# A helical minibinder against ribonuclease P protein component 2

The target is ribonuclease P protein component 2 from an unclassified Candidatus Bathyarchaeota archaeon.

Target sequence: MRRRYIAVKIELEDGELGKHGKVSKGEVWGAVWRSLLQLYGEYGASQADLSLIEHNPDENYAIFRCAHRALETVRAAISAVTKLGGRRAAFHIIYVSGTLKTLRKRMRDR

Starting binder: EDEDEDEEERLFRTLKILAYIKRKLIKDIRKNAKKGGISKKEIKFYIKIFLTLKYNLLESPEDE

The 64-residue binder rests on the target with two helices. From the first, I17, Y20, I21 and L25 cover target L39, A76, S79, A80 and T82, while R13 and D28 form salt bridges. The second runs from target R88 past the strand residues A89 to I93, and a loop follows it.

All structures and binding outcomes here are computed predictions, not measurements. Each variant is built on the best design so far, and its mutations are kept only if it is predicted to do better.

## I49F/E64F

I49F/E64F sharply lowers predicted affinity. In the second helix, I49 only grazes the target, whereas F49 presses on target T82 and A90. The terminal F64 reaches target Y95, S97 and R106. These gains accompany losses: binder F45 leaves target E11 and L12, and binder T52 leaves target A90.

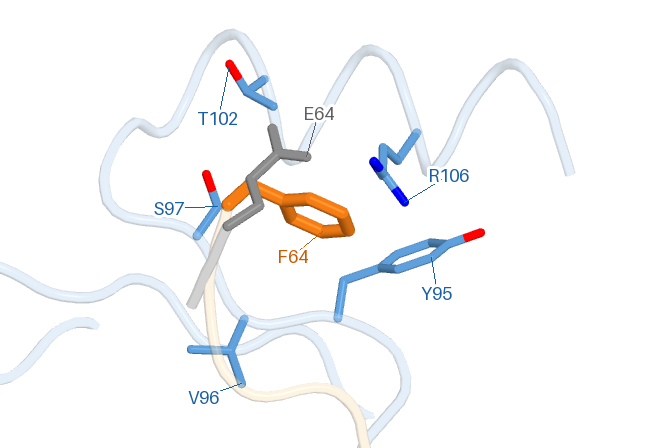
E64F near target Y95, S97 and R106, with the old side chain gray, the new one orange and target residues blue. Dashes in these pictures mark polar contacts in a single prediction; the discussion ignores those that don't recur across predictions.

## N56G/L57S

Carrying N56G/L57S, the modelled complex appears far less stable, and the binder has no reliable placement. N56 had hydrogen-bonded to target S79 and the backbone of F91 and I93, while L57 lay against target R75, A76 and S79. Glycine removes the amide and can loosen a helix, and serine offers little nonpolar surface. Either could be responsible.

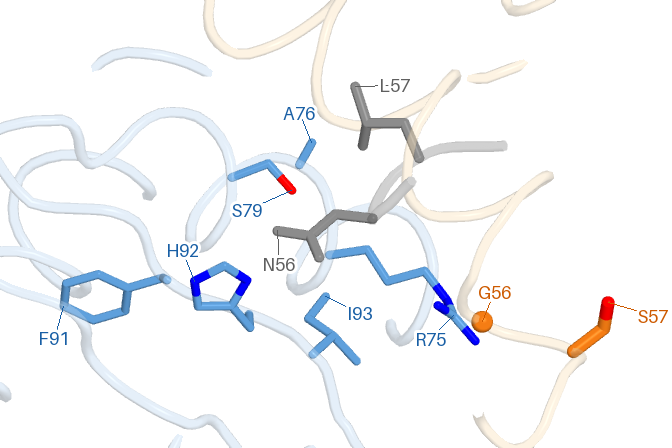
N56G/L57S overlaid on the earlier pose, with target R75, A76, S79, F91 and I93.

## R10Q/Y55F

The R10Q/Y55F variant's predicted affinity falls below that of the best design so far. Binder position 10 only brushes target E72, and position 55 only brushes target I93, both before and after. A charge and a hydroxyl disappear, but the contacts do not explain the decline.

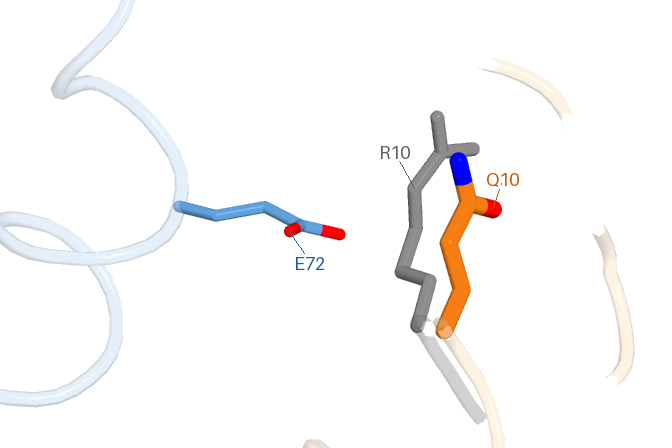
R10Q beside target E72.

## I17L/I49F

I17L/I49F is expected to weaken binding. In the first helix, I17 touches target A76, and leucine adds L39 and A80. F49 again meets target T82 and A90, and binder F45 again loses target E11 and L12. Since both I49F variants show this loss, the ring at 49 may crowd F45, one helical turn away.

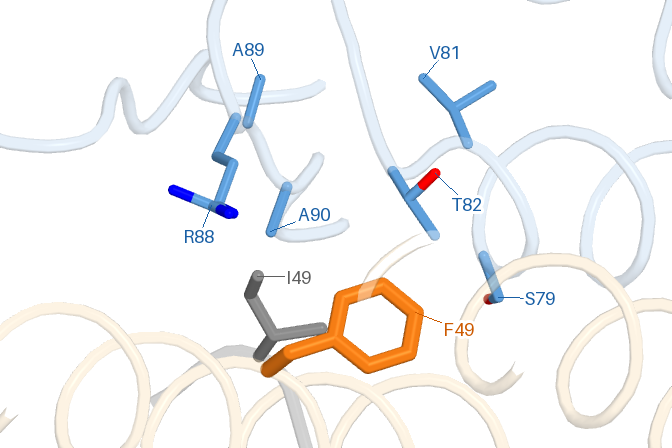
I49F among target T82, R88, A89 and A90.

## R13F/F45L

With R13F/F45L, the computed complex is much less stable. Binder position 13 trades its salt bridge with target E72 for packing against target Y40. F45 had spanned target E11, L12, E13, R88 and A89, but leucine retains only E13 and R88. A broad ring seems to suit that patch, although the two effects cannot be separated.

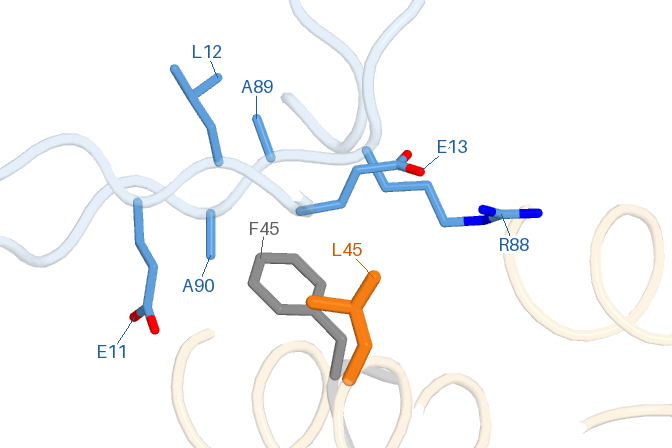
F45L with target E11, L12, E13, R88 and A89.

## K41G/Y46V

Predicted affinity drops for K41G/Y46V. Binder K41 is peripheral, but Y46 both lies against target R88 and hydrogen-bonds to it. The short, nonpolar valine scarcely reaches that arginine, a plausible cost. Glycine may also soften the second helix, and binder R13 loses its bridge to target E72.

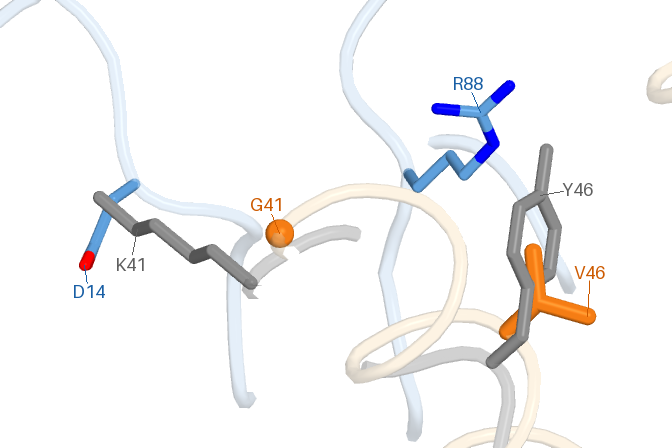
Y46V and K41G near target D14 and R88.

## T52Y/D63F

T52Y/D63F reduces modelled affinity. Y52 keeps threonine's packing on target A90 and H92, but its hydrogen bond goes to target E11 instead of H92. In the loop, the loosely engaged D63 gives way to a phenylalanine against target Y95 and R106, with a backbone hydrogen bond to V96. Binder D28 loses its bridge to target R88, which may help offset the additions.

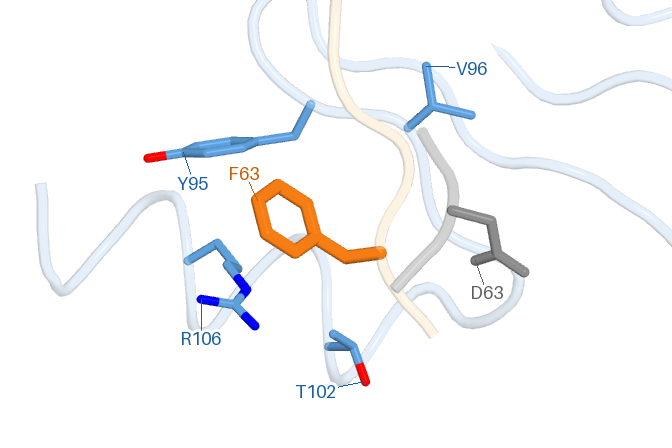
D63F near target Y95, V96 and R106, with the old binder overlaid on the new pose.

## K41T/N56I

The complex carrying K41T/N56I is predicted to be far less stable, with no dependable pose. Binder K41 had hardly met the target, so suspicion falls on position 56. Isoleucine has no side-chain donor or acceptor to replace asparagine's bonds with target S79 and the strand backbone.

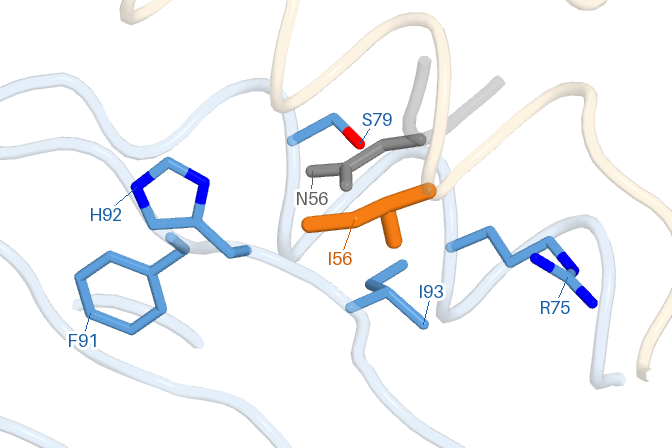
N56I overlaid on the earlier pose, with target S79, F91 and I93.

## L25N/L57T

The L25N/L57T variant's expected affinity sinks steeply, and its placement is uncertain. Binder L25 had covered target T82, and L57 the helix surface at target R75, A76 and S79. Both become more polar, probably a poor match for sites that the leucines held through nonpolar packing.

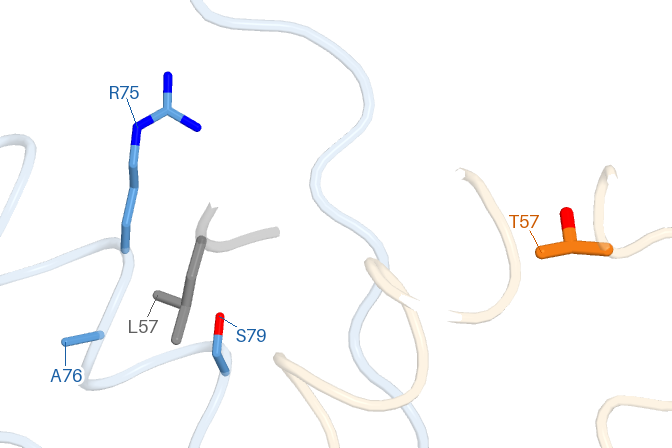
L57T overlaid on the earlier pose, with target R75, A76 and S79.

## K24F/S60Y

K24F/S60Y causes a large fall in predicted affinity. Binder K24 had skimmed target A80, and phenylalanine finds no consistent partner. In the loop, S60 had hydrogen-bonded to target R75 and touched I93, while tyrosine merely leans on R75. The larger ring may be unable to reproduce serine's close fit.

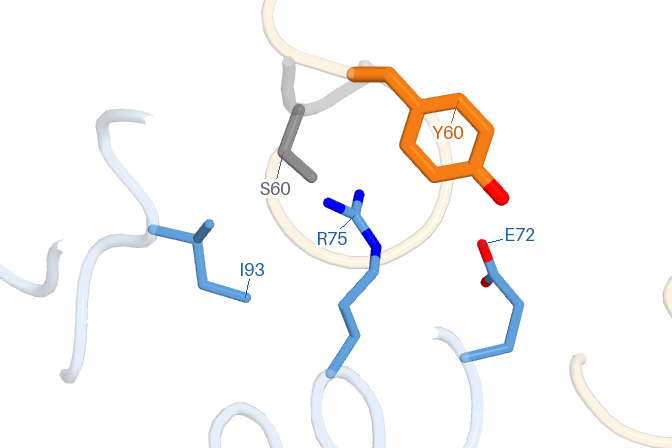
S60Y with target E72, R75 and I93.

## D28E/I49A

Carrying D28E/I49A, the modelled complex appears much less stable and its arrangement is unresolved. Binder D28 had bridged target K83 and R88, and glutamate keeps the charge but alters the reach. Alanine at 49 removes bulk near target T82 and A90. Either a misplaced charge or a gap could matter.

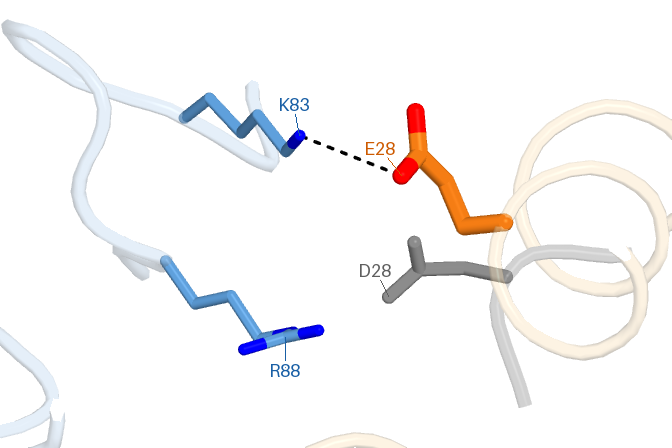
D28E beside target K83 and R88.

## D28S/N56Y

Computed affinity for D28S/N56Y falls far below that of the best design so far, again without a trustworthy pose. Serine at 28 cannot form salt bridges with target K83 and R88. Tyrosine at 56 is probably too long to copy asparagine's bonds to target S79, F91 and I93. Two polar anchors change together, so neither takes the blame alone.

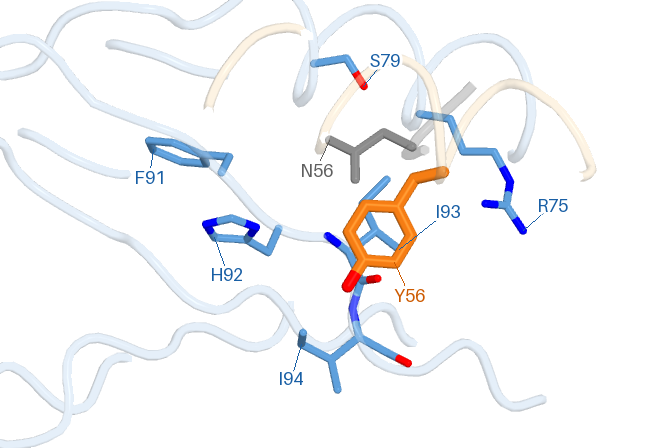
N56Y overlaid on the earlier pose, with target S79, F91 and I93.

## L25M/E64M

L25M/E64M is predicted to weaken binding greatly. The unbranched M25 barely reaches target T82, where leucine had packed, and binder T52 loses target A90. M64 finds target R4, whereas glutamate had grazed V96 and S97. Staying hydrophobic may not be enough at position 25, though the tail mutation could also contribute.

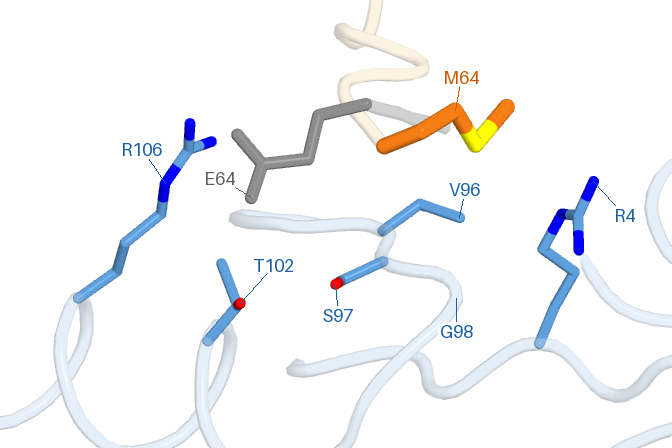
E64M near target R4, V96 and S97.

## Y46H/L53V

With Y46H/L53V, the complex is expected to be far less stable, and no clear pose emerges. Histidine is shorter than Y46 and may miss its hydrogen bond to target R88. Binder L53 had rested on target S79, and valine, branched close to the backbone, is less suited to a helix. Their separate costs are unknown.

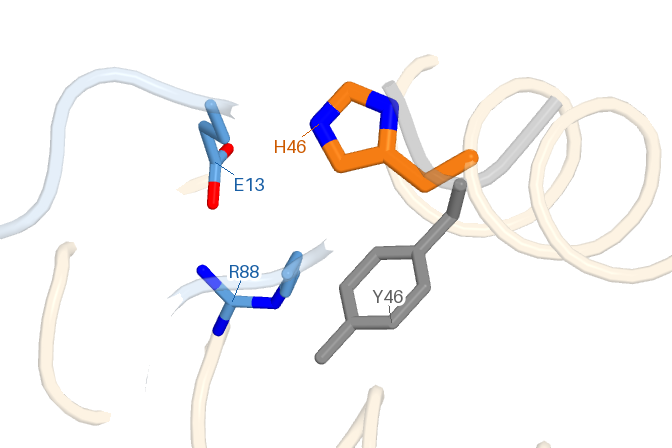
Y46H overlaid on the earlier pose, with target E13 and R88.

## R13E/I21V

The R13E/I21V variant's predicted affinity rises above that of the best design so far. Binder position 13 gives up the bridge to target E72 and hydrogen-bonds to target Y40. V21 keeps target A80 but leaves S79. Binder I17 now reaches target L39, and binder N56 packs on target S79. The smaller valine may let the helices settle, but credit belongs to the pair, and both mutations are carried forward.

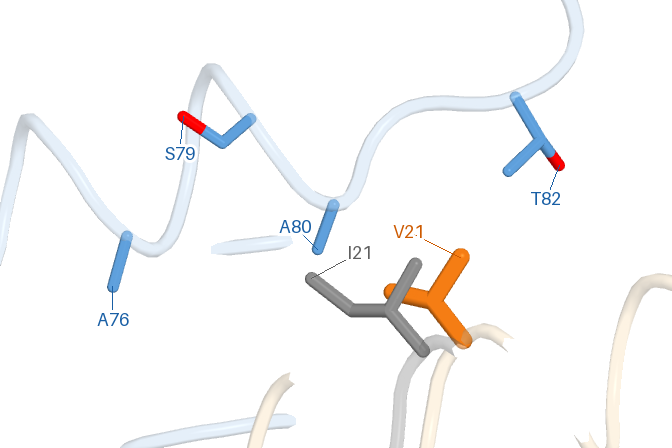
I21V with target A76, S79, A80 and T82.

## E42D/Y46K

Added to the R13E/I21V design, E42D/Y46K strongly lowers predicted affinity. Binder D42 preserves glutamate's salt bridge with target R88 and lies near the like-charged target E13. K46 replaces tyrosine's packing and hydrogen bond with a positive charge beside target R88. Repulsion and the loss of the ring are likely contributors.

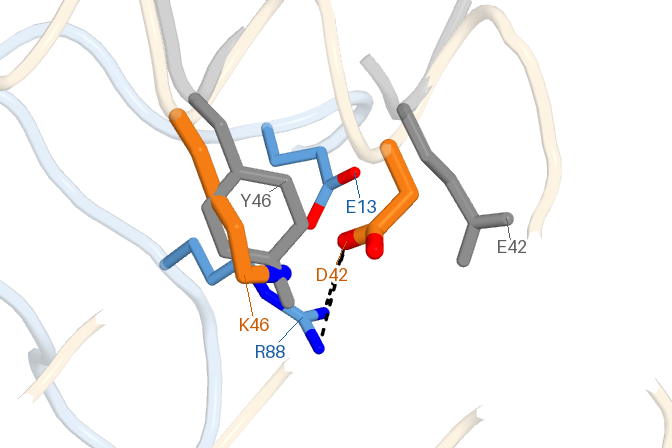
E42D/Y46K beside target E13 and R88.

## L53A/E64Q

Carrying L53A/E64Q, the modelled complex appears more stable than the R13E/I21V design. A53 still touches target S79. Binder Y20 gains target A80, I49 gains target A90, and N56 exchanges its packing on target S79 for a hydrogen bond from its backbone to target R75. Q64 gives up the salt bridge that E64 had by then formed with target R106, which pairs with binder D63 instead. Alanine may allow closer seating, though its effect is not isolated. Both mutations are kept.

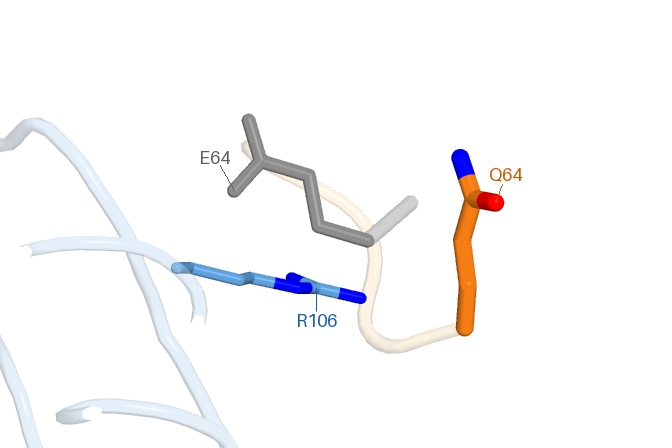
E64Q near target R106, with the old binder overlaid on the new pose.

## What the target asks of a binder

The best design overall carries R13E/I21V/L53A/E64Q. It is predicted to bind far better than the start, with a confidently modelled interface.

Final binder: EDEDEDEEERLFETLKILAYVKRKLIKDIRKNAKKGGISKKEIKFYIKIFLTAKYNLLESPEDQ

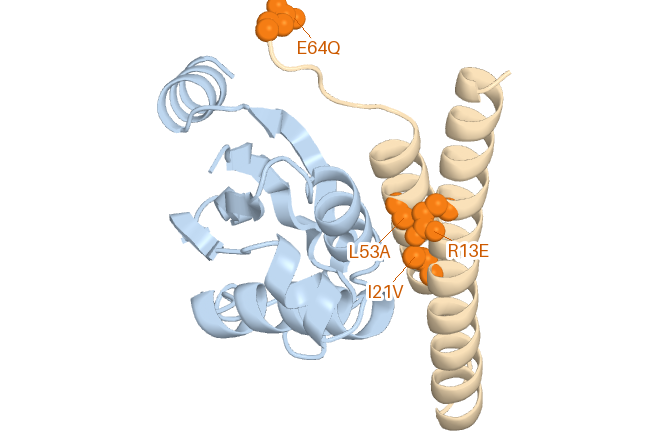
The final complex, with the target pale blue, the binder pale orange and side chains that differ from the start as orange spheres.

Because every mutation came with a partner, preferences at single positions are inferences. The predictions favor a close-fitting nonpolar face over target L39, A76, S79, A80, T82 and A90. Binder I17, Y20, L25, I49 and L57 supply it, with compact valine at 21 and alanine at 53.

They also favor keeping the polar anchors. Binder N56 provides an amide for target S79 and the backbone of F91 and I93. Target R88 is surrounded by the binder's acidic D28 and E42 and aromatic F45 and Y46, with D28 also engaging target K83. At the edge, glutamate at binder position 13 suits target Y40.

The changes to avoid, on these predictions, are replacing N56, shrinking the rings at 45 and 46, making 25 or 57 polar, and placing a positive charge beside target R88. Added aromatic bulk at 49, 52 or in the tail makes new contacts, but no variant carrying it is predicted to bind better.